# Fitting a nanobody to a DUF1934 domain-containing protein

This site on a DUF1934 domain-containing protein from Mycoplasmatota mixes hydrophobic side chains, mostly on β-strands, with polar and acidic ones. A binder must cover the greasy surface without leaving charges buried and unpaired. All structures and outcomes here are computed predictions, not laboratory measurements.

Target sequence: MKINFKSTILAQNTDEPNVIQFTAEVEKTSNEEYQVYDFREPSENIRNRIEISHDQKRINIFAGTVYVELLWQQEAHFTLSVTGPENQLIEMPITSVWNKKEFSENKYSFEYELFAPNGLEQMKLGDYHIVLTIEE

Starting nanobody: QVKLEESGGGLVQAGRSLRLSCAASEHLSKFLSMGWFRQAPGKERESVAVIILWNDSTSYADSVKGRFTISRDNAKKTLYLQMNSLKPEDTAVYYCAALGFSIVGERSWGQGTQVTVSS

Predicted starting complex, target first:
């Protein structure tokens, strides 16, 4: 079973998107809350796990120490971590806004925005478009 | 693909300073973080300094704290490492790296620049 992953990212204050695309072996499992996809990013062999709730209103994304949380038509507030020297974690509060999805049996297309604090205000980091295609 | 190109390495006496540069092919706001890594002969590559690009939060290895400073210039698409009070144990190939906002943890690497510190 394979997953085709495509990410299109338009960072704030830029006019050209960054596109990342690859195909990887995927393990498809399910539990009471989530449909689960486990795969590895090929260039750094980073373990990725994507959890999609059965009502399709929540997505959790794990990539190494990176975590992203999406709630359909709600702000989600979570902590994003980056590994620093000597395996120290740099933790940052993030807000996501998810208002666009197009899901079918073997395809998940979703678009969201991320924000981070900048003093008393929220600063937009960019627009994100993810397309997951599951291939037998 | 993002390209990263390091420069500014060389041979330098202990106690002196060097400034490394890393030119990126993309606007730095496309990345979550950037950092400097180093690899001495026969050793594993280690993280030296990391910067979070939207707020300039930094983290340093204990061995370089107070001597090295990571910084950036968005207009020049360039990351810097100011290395002061260099020691022979700082001798290594120094690599620039960028971590994207992609949910898959993709990282881009430069080709490296040699820093050699003589006693």
């Amino acid at each position: 079973m394979k997953i085709n992953f495509k990410s299109t990212i338009l960072a704030q204050n830029t006019d050209e998107p960054n596109v990342i695309q690859f195909t990887a072996e995927v393990e498809k499992t399910s539990n009471e809350e989530y449909q689960v996809y486990d795969f590895r990013e090929p260039s750094e062999n980073i373990r990725n796990r994507i959890e999609i709730s059965h009502d399709q209103k929540r997505i959790n994304i794990f990539a190494g120490t990176v975590y992203v949380e999406l709630l359909w038509q709600q702000e989600a507030h979570f902590t994003l971590s980056v590994t620093g020297p000597e395996n120290q974690l740099i933790e940052m509060p993030i807000t996501s806004v998810w208002n666009k999805k197009e899901f079918s049996e073997n395809k998940y297309s979703f678009e969201y925005e991320l924000f981070a604090p900048n003093g008393l205000e929220q600063m937009k980091l960019g627009d994100y478009h993810i397309v997951l295609t599951i291939e037998e | 693909q993002v390209k990263l190109e390091e420069s500014g390495g060389g041979l330098v006496q202990a106690g002196r300073s060097l400034r490394l540069s890393c030119a990126a092919s993309e606007h730095l706001s496309k990345f979550l973080s950037m950092g400097w890594f180093r690899q001495a002969p026969g050793k594993e590559r280690e993280s030296v300094a990391v910067i979070i690009l939207w707020n300039d939060s930094t983290s340093y290895a204990d061995s370089v704290k107070g001597r090295f400073t990571i910084s950036r210039d968005n207009a020049k698409k360039t990351l810097y490492l100011q290395m002061n009070s260099l020691k022979p144990e700082d001798t290594a190939v120094y690599y620039c790296a960028a971590l994207g906002f992609s949910i898959v943890g993709e990282r881009s690497w430069g080709q490296g620049t040699q820093v050699t510190v003589s006693s």

Numbering is sequential along each chain, not an antibody scheme. Residues belong to the nanobody unless marked as the target's. Each variant is built from the running best and compared with it.

## CDR2 and the central CDR3 residues

The first variant combines I to F at position 52 in CDR2 with S to R at position 102 in CDR3, and is predicted to diminish binding greatly. In the starting design, I52 rests against target V82, I90 and M92, while S102 grazes target S7, I9 and I20. A ring may crowd the first patch, or a long cation may suit the second poorly, but the variant yields no reliable structure to check.

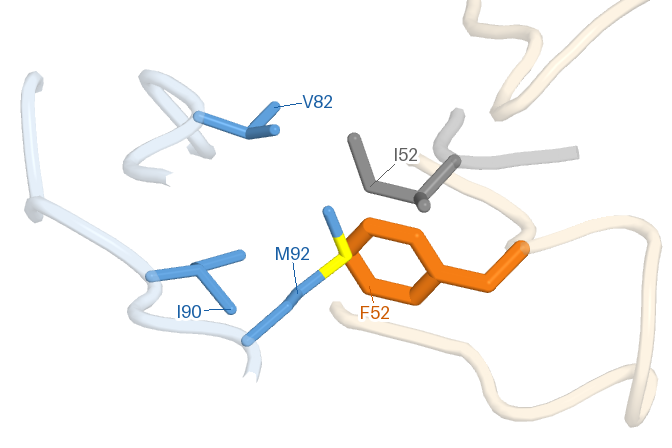
I to F at position 52 near target V82, I90 and M92, with the old side chain gray, the new one orange and target residues blue. Throughout, dashed lines are the polar contacts of just the one model drawn; the discussion ignores those that don't recur across predictions.

The next variant takes L to I at position 32 in CDR1, S to G at 59 in CDR2, and F to Y at 101 and G to I at 105 in CDR3. Predicted binding diminishes sharply. Originally, L32 meets target L80 and V82, S59 hydrogen-bonds to target Q88, F101 lies against target L125 and Y128, and G105 brushes target I46 and A63. The variant cannot be placed with confidence, so the cause stays open.

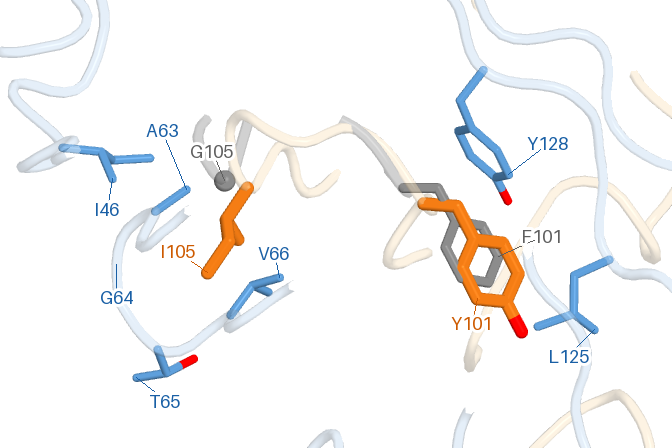
F to Y at position 101 and G to I at 105, near target I46, A63, L125 and Y128.

Within CDR3, F to L at position 101 with E to R at 106 is predicted to boost binding. L101 touches target A11 in place of L125 and Y128. Where E106 lay against target I20, R106 forms a salt bridge with target E41 and a hydrogen bond with target S43. Neighboring R107 gains a backbone hydrogen bond to target E44. Replacing an acid with a base beside these glutamates plausibly helps, and both substitutions enter the running best.

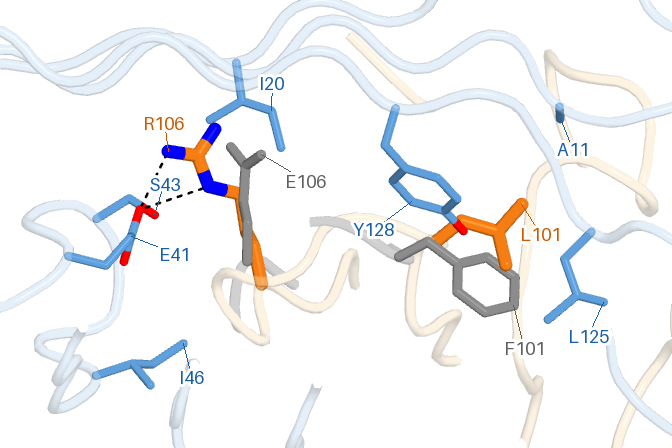
E to R at position 106 and F to L at 101, near target A11, E41, S43 and Y128.

## Contacts across the three loops

S to L at position 29 in CDR1, paired with S to D at 102, leaves predicted binding about the same. Position 29 remains marginal, skimming target A11, while D102 sits more firmly against target I20 than serine did. The closer contact brings no clear net benefit, and the pair is not kept.

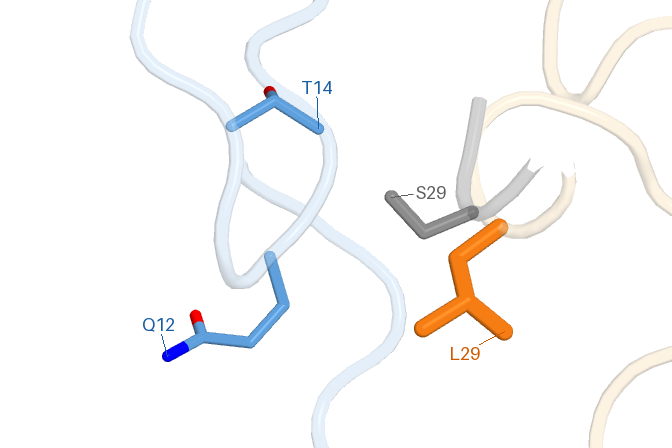
S to L at position 29, near target Q12 and T14.

Combining S to N at position 59 with R to Y at 106 is predicted to diminish binding greatly. N59 keeps serine's contact with target I90, but Y106 finds no stable partner. The bonds to target E41 and S43 disappear, as does the one from R107 to target E44. Loss of the positive charge is a likely cause.

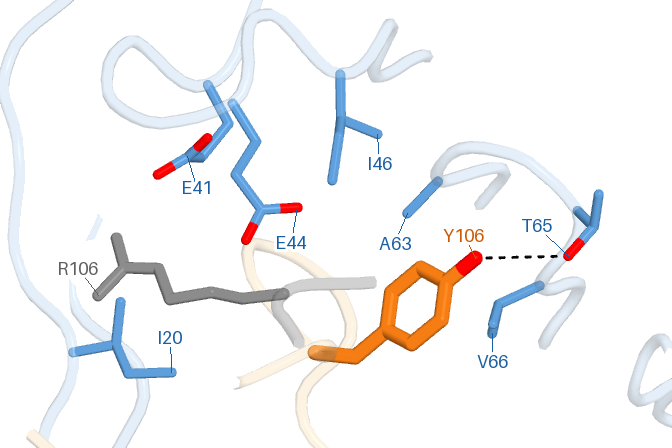
R to Y at position 106, near target I20, E41 and E44.

With S to A at position 33 in CDR1 and I to Y at 52, predicted binding diminishes steeply. A33 gives up serine's faint contact with target V82. Y52 still meets target V82, I90 and M92, but V50 and S59 lose target I90, and W54 loses target L125. The larger ring may push the rest of CDR2 off the surface.

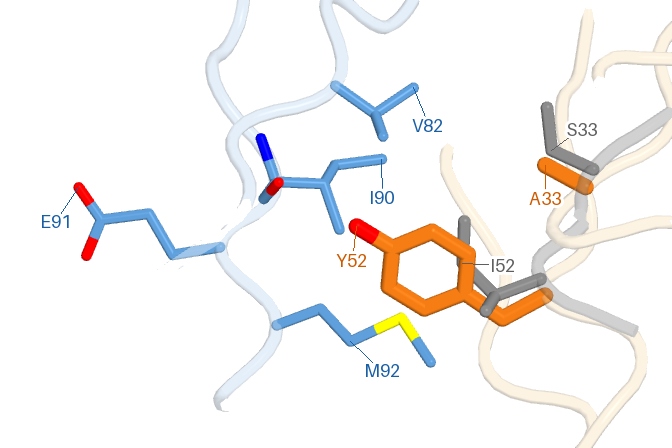
I to Y at position 52 and S to A at 33, near target V82, I90 and M92.

A variant carrying S to Y at position 29, I to L at 52, S to R at 59 and L to Y at 101 is predicted to diminish binding. Y29 reaches target N13, R59 stays on target I90, and Y101 trades target A11 for L125 and Y128. However, L52 lacks isoleucine's contact with target M92, and R107 loses its backbone bond to target E44. These losses may outweigh the new aromatic contacts.

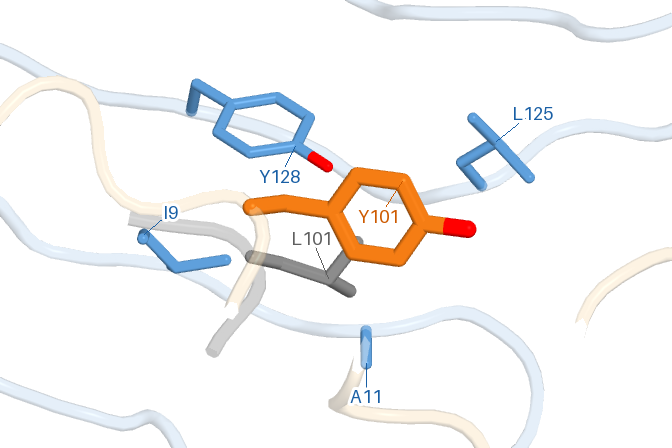
L to Y at position 101, near target A11, L125 and Y128.

Together, S to N at position 33, I to L at 52 and L to V at 101 greatly diminish predicted binding. N33 only grazes target V82, as serine does, and V101 meets target Y128 instead of A11. Positions 32 and 52 both lose target V82, and R107 again loses its backbone bond. New hydrogen bonds from S29 and S59 apparently do not compensate.

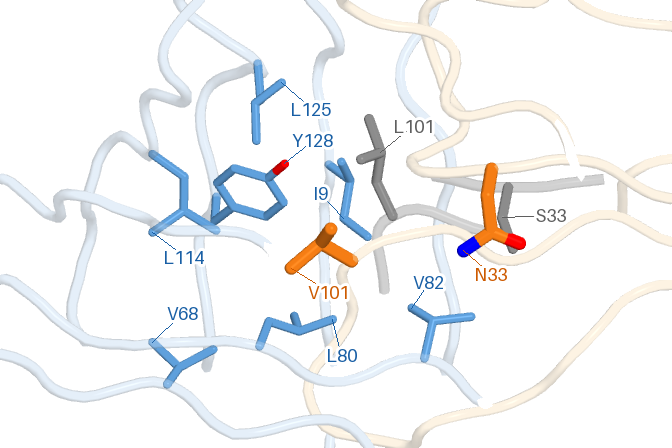
L to V at position 101 and S to N at 33, near target V82, L125 and Y128.

## CDR3 along the target's strands

Four adjacent substitutions, S to D at position 102, I to V at 103, V to I at 104 and G to P at 105, are predicted to boost binding. D102 settles against target I9 and I20. The smaller V103 keeps target I61 but releases F5 and I130, while the larger I104 keeps target F5, F22 and E41 and exchanges I20 for I46, N48 and A63. P105 rests on target A63 and V66, which glycine only brushes. R106 loses its bond to target S43 but retains the salt bridge.

Redistributed bulk may fit the strands better, and proline may stiffen the loop, though no single substitution can be credited. All four join the running best.

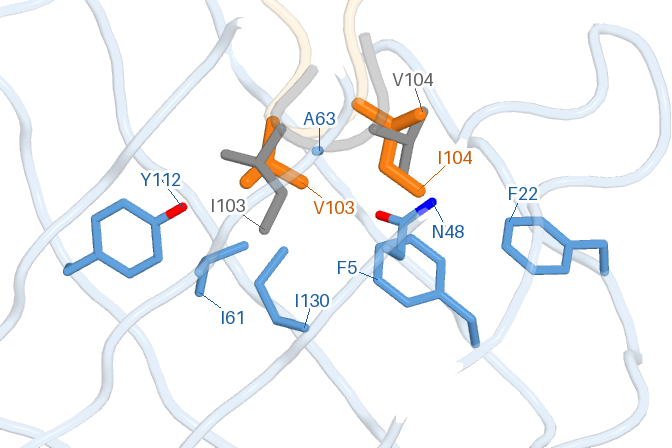
V to I at position 104 and I to V at 103, near target F5, F22, N48 and I61.

The next variant has S to R at position 33, L to G at 101 and R to Y at 106. It is predicted to diminish binding severely. In the running best, S33 skims target V82, L101 touches target A11 and L125 and makes a backbone hydrogen bond to target Y128, and R106 pairs with target E41. No dependable structure emerges, but glycine has no side chain to bury and tyrosine cannot supply the salt bridge.

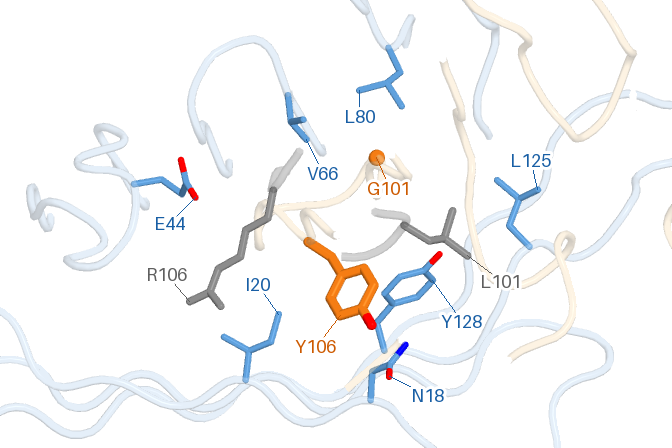
R to Y at position 106 and L to G at 101, near target I20, E44, L125 and Y128.

Pairing S to A at position 29 with R to Y at 106 sharply diminishes predicted binding. A29 keeps the same light contacts as serine. Y106 retains target I20 but loses E41 and E44, and L101 loses target A11 and its bond to target Y128. Every variant with this tyrosine so far fares far worse, whatever accompanies it, which suggests that the arginine matters.

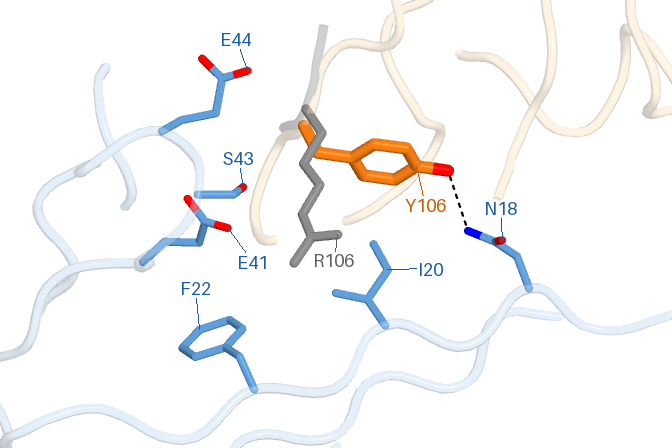
R to Y at position 106, near target I20, E41, S43 and E44.

## CDR1 and its neighboring loops

S to L at position 33 with P to L at 105 is predicted to diminish binding. L33 engages target V82 and M92, well beyond serine's glancing touch, but L32 loses target L80 and V82, and I52 loses V82 too. L105 keeps target V66 without A63. The leucine at 33 may gain its contacts by displacing its neighbors.

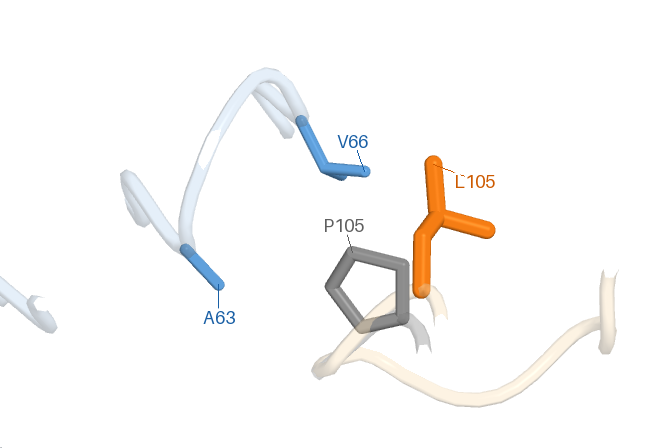
P to L at position 105, near target A63 and V66.

Taking S to L at position 29, with L to I at 53 and S to I at 57 in CDR2, boosts predicted binding. L29 adds target N13 to serine's faint contacts with A11, Q12 and T14. Position 53 has no consistent partner before or after, and I57 just reaches target I90, where serine has no stable contact. Such small differences do not explain the gain. All three substitutions are carried forward.

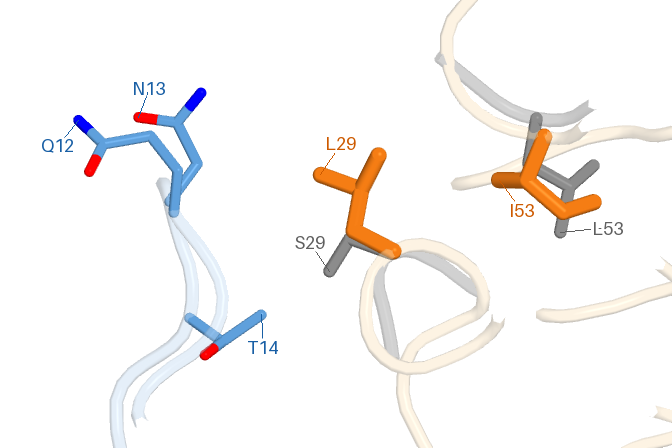
S to L at position 29 and L to I at 53, shown with target Q12, N13 and T14.

A variant with L to W at position 32 and V to I at 103 is predicted to diminish binding. W32 keeps target L80 and swaps V82 for L114 and L125, while I103 adds target F5 and V68 to I61. Meanwhile L101 loses target L125, and R106 sits less closely against target E41. Tryptophan may compete with L101 for the same surface.

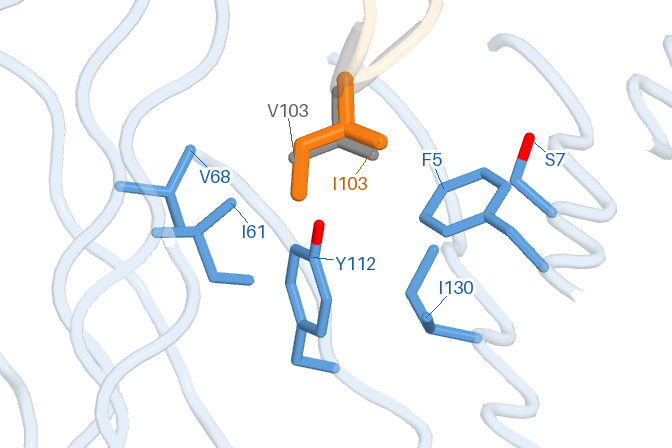
V to I at position 103, near target F5, I61 and V68.

With S to L at position 33 and R to S at 107 in CDR3, predicted binding diminishes greatly. L33 again presses on target V82 while L32 and I52 lose it, supporting the idea of crowding. S107 only skims target E44 and lacks the backbone hydrogen bond, so the arginine side chain may help hold that backbone in place.

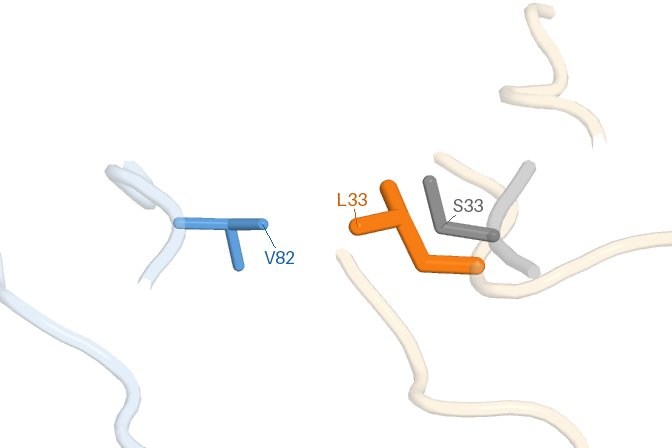
S to L at position 33, near target V82.

## The whole interface

The best design overall carries L29, I53, I57, L101, D102, V103, I104, P105 and R106. Together these substitutions are predicted to boost binding greatly over the starting nanobody.

Final nanobody: QVKLEESGGGLVQAGRSLRLSCAASEHLLKFLSMGWFRQAPGKERESVAVIIIWNDITSYADSVKGRFTISRDNAKKTLYLQMNSLKPEDTAVYYCAALGLDVIPRRSWGQGTQVTVSS

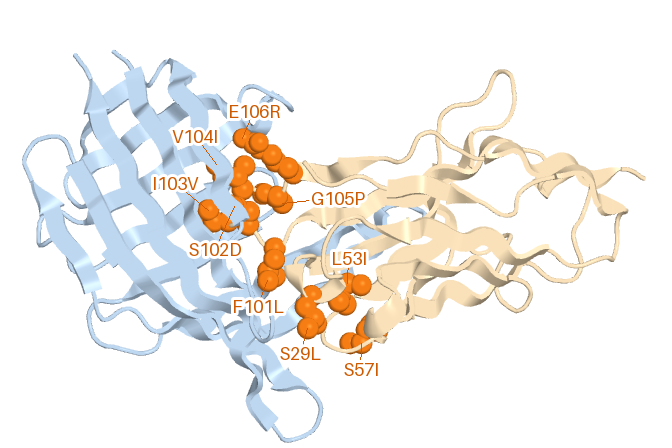
The whole final complex, with the target pale blue, the nanobody pale orange and side chains that differ from the start as orange spheres.

The predictions favor a CDR3 that lays aliphatic side chains along the target's strands: L101 on target A11 and L125, V103 on target I61, I104 on target F5, F22 and I46, and P105 on target A63 and V66. Aspartate is accommodated at 102. At the acidic edge they favor arginine at 106, paired with target E41, and at 107, whose backbone bonds to target E44.

On the hydrophobic patch formed by target L80, V82, I90 and M92, they favor keeping L32 and I52, with a small serine at 33 and with V50, W54 and S59 contributing alongside. They disfavor variants with aromatic rings at 32, 52 or 106, added bulk at 33, or serine at 107. Because the substitutions all come in groups, these preferences are inferences, but they consistently caution against a new contact that costs a neighbor its own.